# Designing a minibinder for the ribonuclease P protein component

The target is the ribonuclease P protein component.

Target sequence: MSARGNSFPKQYRLLSRSEYLRLSDSKTVVSGRSFLVVWRENGYEYPRLGITASRKTGNAVVRNRLKRHIREFFRHHCSLLPGVDLNVIVRRQAAENSAAALSSELQRAFQQIGSRTCCHESL

Starting binder sequence: QPLSPEERRMRIIREGLDRYRQLLAAGAEEALAAADEEEEEEEGLSPRDARIIRAYADVLHDYLDLADQ

This is the structural model for those sequences.
Amino acid sequence: MSARGNSFPKQYRLLSRSEYLRLSDSKTVVSGRSFLVVWRENGYEYPRLGITASRKTGNAVVRNRLKRHIREFFRHHCSLLPGVDLNVIVRRQAAENSAAALSSELQRAFQQIGSRTCCHESL
Amino acid sequence: QPLSPEERRMRIIREGLDRYRQLLAAGAEEALAAADEEEEEEEGLSPRDARIIRAYADVLHDYLDLADQ
Repeated sequence: MSARGNSFPKQYRLLSRSEYLRLSDSKTVVSGRSFLVVWRENGYEYPRLGITASRKTGNAVVRNRLKRHIREFFRHHCSLLPGVDLNVIVRRQAAENSAAALSSELQRAFQQIGSRTCCHESL
Repeated sequence: QPLSPEERRMRIIREGLDRYRQLLAAGAEEALAAADEEEEEEEGLSPRDARIIRAYADVLHDYLDLADQ
């Protein structure tokens, strides 16, 4: 019964402008057609999600649809990620891509992040 | 030495992220003078922080568009 609302606990979310600021280091970026994903190791045992959708991405309905898709994907696939903070920045073309294409891009990005942070030292 | 097309694209993206970071660090309410659009509840962000992040993302978005040209 617990998953019906798909509640997104605060521990998995970036909660302030200062957290977005700390993450905005350009050194750790995965660039794709629909998304730019900025990420950084966070020192926790779990990932945290931020989403940035500029007014230039679309109106509020479009932006909310894209954010909802990203949150749903993260909730179901956060196991691909180690302890990283990520900001998923929505690009102009995201609104025109299918849900399947968006999910495929997100999976590719999450896998890249996971491979870069996983097994950093296998001793 | 001329940059490859991919190196040029990534440089523009980095410049955009740097500018975005500078704006977020400044926290200037002045950039929100026209912040009159309502948005769905952000995931734990205050409405003010959400508006700041969205408004300054417009600047980053222009760099992303430039990088794609």

All structures here are computed models, and the binding outcomes are predictions drawn from them, not measurements.

## R54->E

The starting binder is the first reference, and changing R54->E in its second helix makes predicted affinity fall sharply. Binder R54 lies against target R55 and near target R63, so an acid looks like a natural way to relieve repulsion. Yet the variant cannot be placed reliably on the target, leaving no contacts to explain the loss. R54 stays.

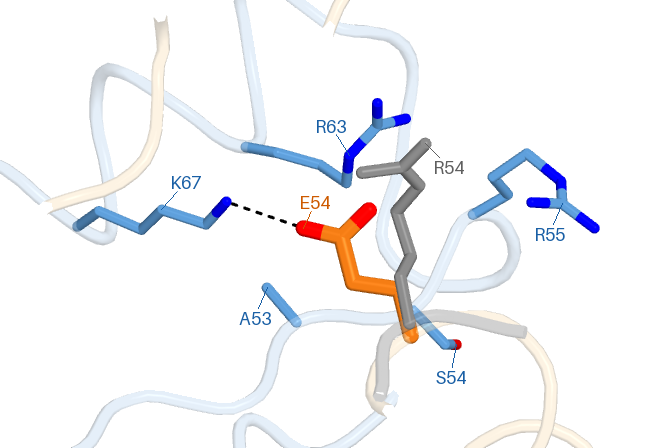
R54->E, with the old side chain gray, the new one orange, and target residues including R55, R63 and K67 blue. In every panel, a dashed line is a polar contact in that particular model; the text follows the consensus of the predictions, so the two can differ.

## R54->F

At the same position, R54->F leaves predicted affinity about level. The phenyl ring meets target T52 instead of R55 and removes the charge near target R63, but a few contacts elsewhere disappear, perhaps offsetting any benefit. The reference stands.

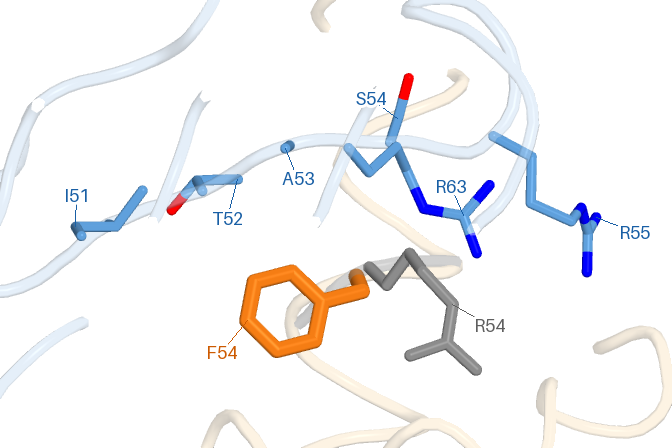
R54->F beside target T52, R55 and R63.

## E30->P and H61->Q

Together, E30->P in the binder's loop and H61->Q in helix 2 are predicted to boost binding. Position 30 has no lasting target partner in either form, though proline might stiffen the loop. Binder Q61 keeps histidine's contacts with target S54 and K56 but loses the one with R92. Neither change can be credited alone, and both enter the new reference.

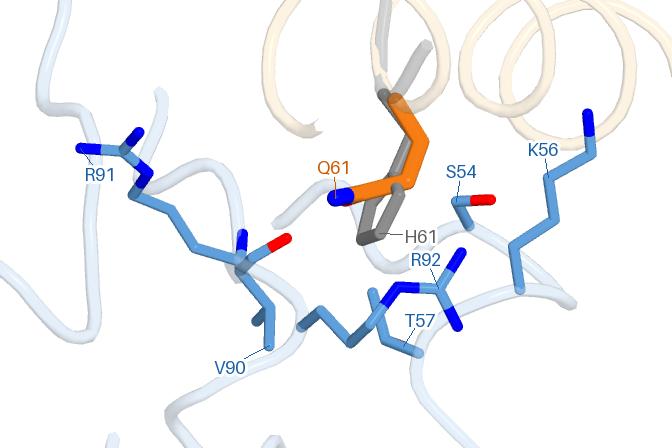
H61->Q among target S54, K56 and R92.

## E41->D and L60->Y

Pairing E41->D in the loop with L60->Y in helix 2 is strongly disfavored by the calculation. Either acid at position 41 only grazes target R71. Tyrosine still meets target I89, as leucine does, but binder L17 loses target L36 and binder D58 no longer rests against target K56. The larger ring may crowd the interface, although the pair does not isolate it. Both changes are dropped.

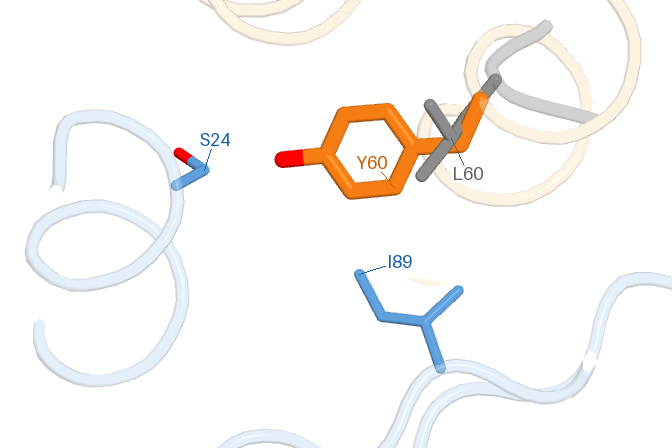
L60->Y with target S24 and I89.

## L60->K and D62->E

The predicted effect of L60->K with D62->E, both in helix 2, is strongly negative. In the reference, binder L60 makes a hydrophobic contact with target I89, and binder D62 forms a salt bridge with target K56. The variant yields no trustworthy bound arrangement. A lysine beside a nonpolar patch on a basic target is a plausible cause, but the longer acid could also contribute. Neither is kept.

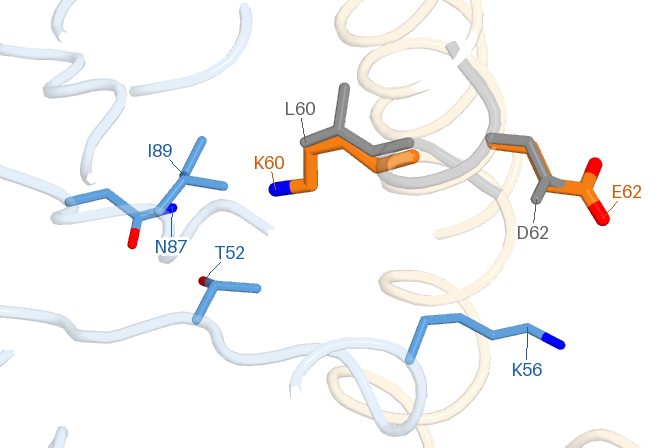
L60->K and D62->E near target T52, K56, N87 and I89.

## E39->D

Shortening a loop acid with E39->D has little effect on predicted affinity. Glutamate forms salt bridges with target R63 and K67, whereas aspartate merely brushes target N64. Those bridges seem to be worth little here, possibly because water competes for the charges. The reference keeps E39.

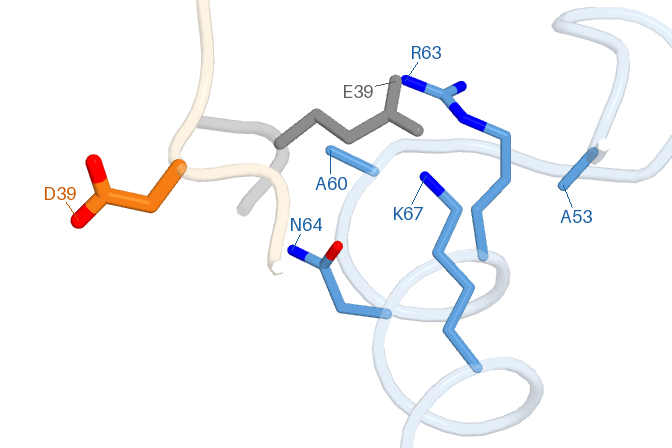
E39->D with target R63, N64 and K67.

## R21->K

In helix 1, R21->K is neither favored nor disfavored by the calculation. Both side chains lie along target L21, S24 and D25 and pair with the charge of D25. A long chain with a positive tip appears sufficient, and the reference is unchanged.

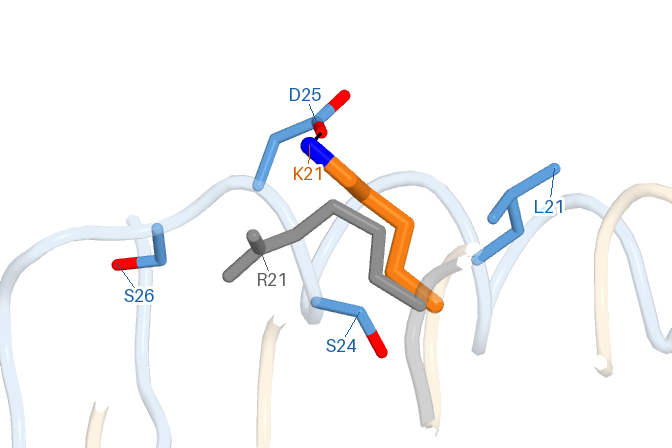
R21->K alongside target L21, S24 and D25.

## E42->N and I53->A

Predicted affinity decreases with E42->N in the loop and I53->A in helix 2. Neutral asparagine gives up salt bridges to target K67 and R71, while the small alanine no longer reaches target Y20. Binder D49 and I52 also lose contacts with target R17. Either change could account for the decline, and both are discarded.

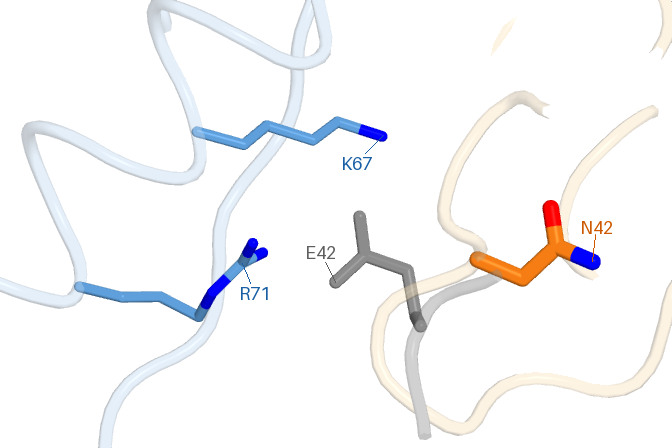
E42->N with target K67 and R71.

## L17->N and D58->E

Combining L17->N in helix 1 with D58->E in helix 2 is predicted to diminish binding greatly. Leucine covers the hydrophobic target residues L36 and V38; polar asparagine leaves them to hydrogen-bond with the backbone of target S24. Binder D58 hydrogen-bonds to target S54 and the R55 backbone, and glutamate loses both bonds despite carrying the same charge, probably because it is too long. The two effects cannot be separated, and the reference holds.

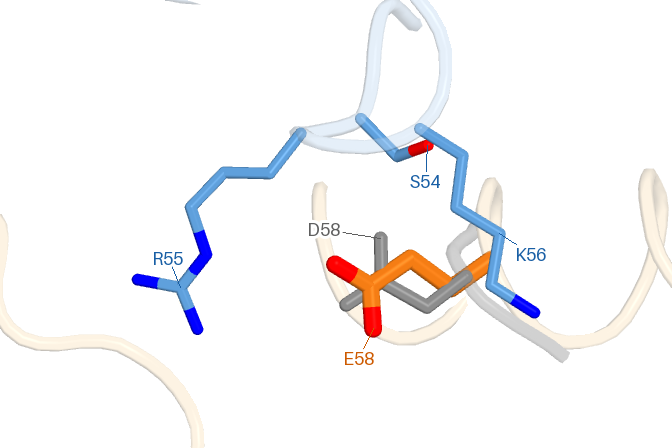
D58->E next to target S54, R55 and K56.

## A55->I

With A55->I in helix 2, predicted affinity rises. Alanine makes no consistent contact, but isoleucine reaches target R55, whose side chain offers a stretch of hydrocarbon as well as a charge. Binder R54 and Q61 also gain contacts with target S54 and R92, respectively. A snugger fit along the helix likely explains the gain, and this variant becomes the reference.

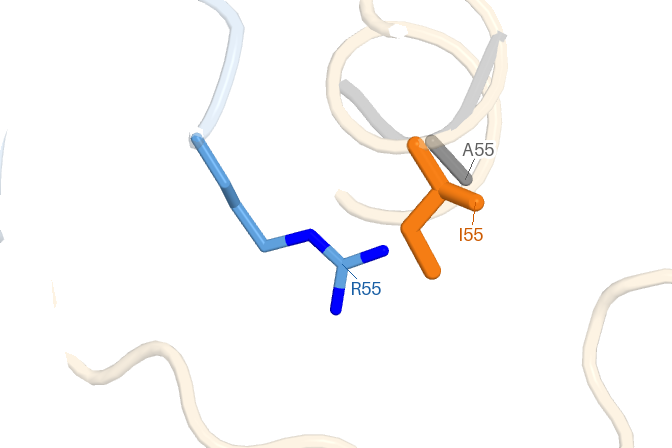
A55->I beside target R55.

## E38->P and D49->Y

E38->P in the loop and D49->Y in helix 2 together have a negative predicted effect. Proline removes a salt bridge to target R63. Tyrosine remains against target R17 but lacks both the aspartate's salt bridge to that residue and its hydrogen bond to the R17 backbone. Each change removes an acid facing an arginine, so either may be responsible. Neither is carried forward.

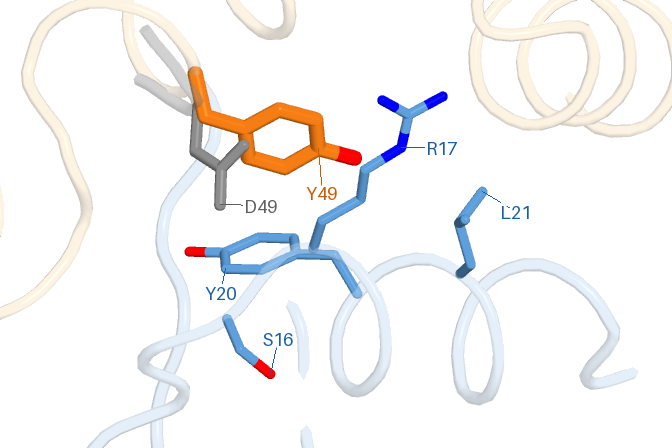
D49->Y with target S16, R17, Y20 and L21.

## R21->K alongside I55

Made in the reference that now carries I55, R21->K again leaves predicted affinity essentially unchanged. Lysine preserves the contacts with target L21, S24 and D25 and adds a salt bridge to D25 that arginine lacks in this model. The bridge brings no evident advantage, so R21 remains.

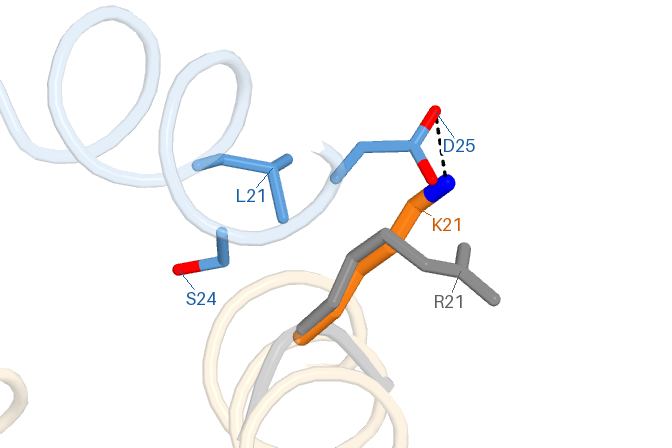
R21->K near target L21, S24 and D25.

## R14->Y

The predicted effect of R14->Y in helix 1 is roughly neutral. Both residues hydrogen-bond to the backbone of target K27, and the ring also leans on target K27 and V29. Extra contact does not automatically improve a design, and this change is not adopted.

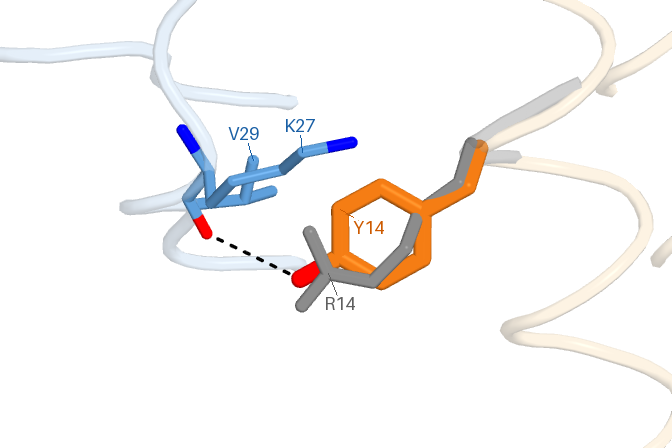
R14->Y with target K27 and V29.

## E39->D and L45->F

Two loop changes, E39->D and L45->F, increase predicted affinity. Binder E39 has no persistent partner in the current reference, whereas D39 forms salt bridges with target R63 and K67. Phenylalanine occupies leucine's site on target L15, S16 and Y20 and may fill it more fully. The earlier neutral result for E39->D hints at a role for the ring, but the aspartate made different contacts then, so credit remains uncertain. Both changes join the reference.

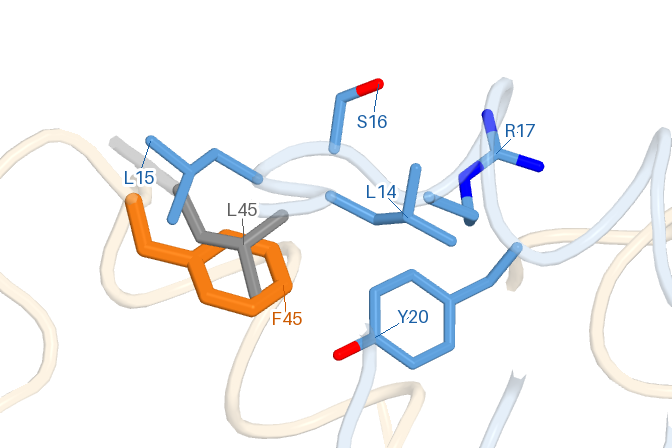
L45->F among target L15, S16 and Y20.

## I55->A

Reverting helix 2 with I55->A makes predicted affinity fall steeply. Isoleucine sits against target R55, which alanine scarcely reaches, and neighboring binder residues I53 and R54 lose contacts too. Single changes in both directions now support the larger side chain, so I55 stays.

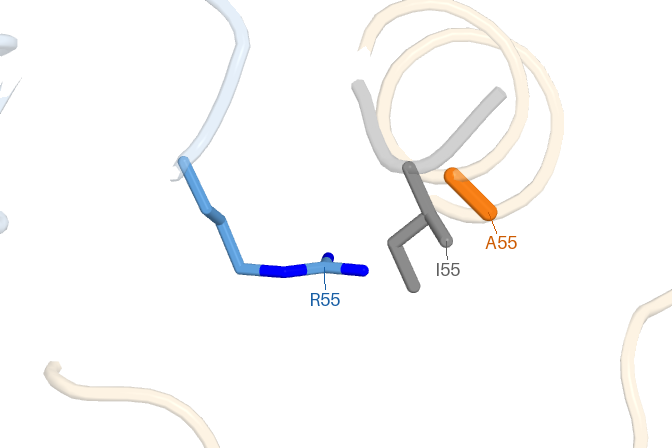
I55->A next to target R55.

## D49->Q and I53->N

The helix 2 pair D49->Q and I53->N is heavily disfavored by the calculation. Glutamine loses all the aspartate's interactions with target R17, including the salt bridge and backbone hydrogen bond. Asparagine abandons isoleucine's contacts with target Y20 and T52. Neutral amides appear to be poor substitutes for this combination of charge and hydrophobic surface, though their separate costs are unknown. The reference is retained.

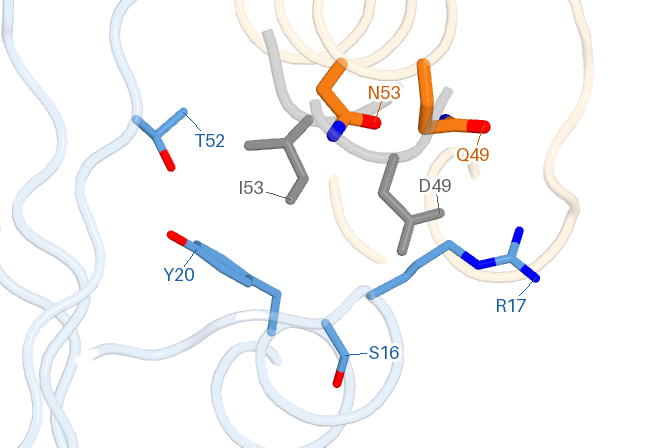
D49->Q and I53->N with target S16, R17, Y20 and T52.

## A26->T and I55->A

When A26->T in helix 1 accompanies I55->A in helix 2, predicted affinity decreases sharply. Neither residue at position 26 engages the target consistently, while A55 again all but loses target R55. Since I55->A causes a large predicted loss by itself, it probably explains this one. Both changes are set aside.

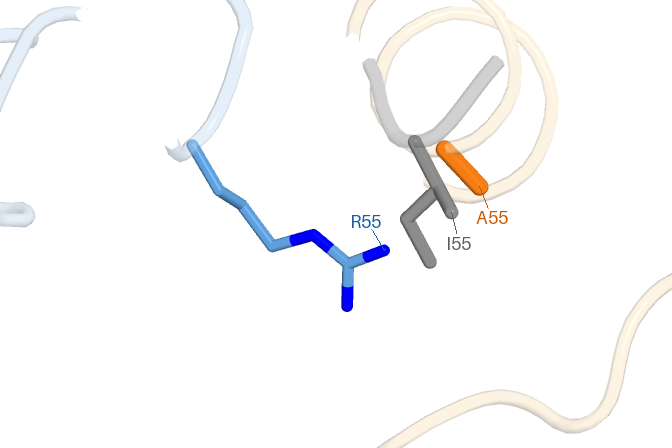
I55->A with target R55.

## L64->V

Near the end of helix 2, L64->V makes no appreciable difference to predicted binding. The smaller valine still touches target R91, suggesting some tolerance for size here. The reference keeps L64.

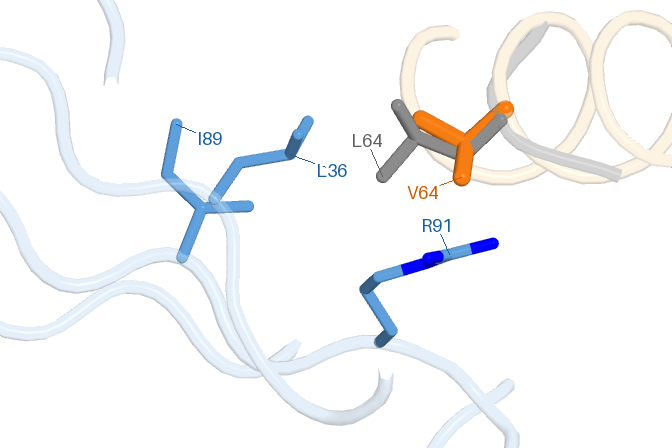
L64->V near target L36, I89 and R91.

## The final design

The best design carries E30->P, E39->D, L45->F, A55->I and H61->Q. Its predicted affinity is far above that of the starting binder, and its interface is modeled with confidence.

Final binder sequence: QPLSPEERRMRIIREGLDRYRQLLAAGAEPALAAADEEDEEEEGFSPRDARIIRIYADVLQDYLDLADQ

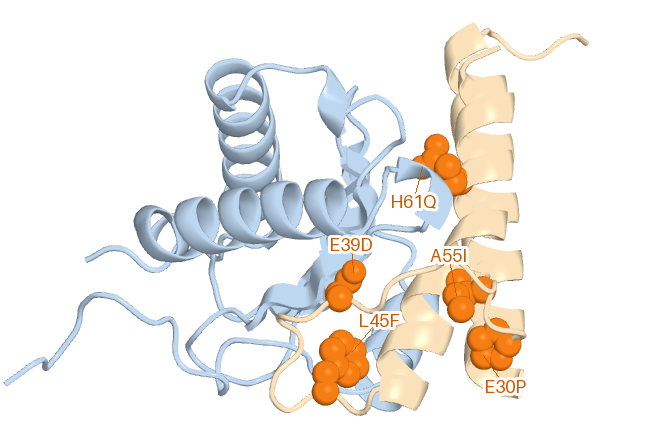
The whole final complex, with the target pale blue, the binder pale orange, and side chains that differ from the start as orange spheres.

## What this target wants from a binder

The predictions favor hydrophobic anchors flanked by acids that meet the target's many basic residues. The clearest preference is for isoleucine over alanine at binder position 55, against target R55. Paired changes suggest further nonpolar anchors: binder L17 on target L36 and V38, F45 on target L15 and Y20, I53 on target Y20 and T52, and L60 on target I89.

Among the acids, placement seems to matter as well as charge. The favored design has aspartate at binder positions 49 and 58, engaging both the side chain and backbone of target R17 and R55, respectively. Its loop acids face target R63, K67 and R71, while binder D62, D65 and D68 pair with target K56, R92 and R91.

The calculations disfavor alanine at binder position 55 and glutamate at 54, despite the positive surroundings. With less certainty about individual causes, they also argue against polar replacements at 17, 53 and 60, shrinking I53, neutralizing D49 and lengthening D58. Binder positions 14, 21 and 64 tolerate the substitutions tried, but offer no predicted gain from them.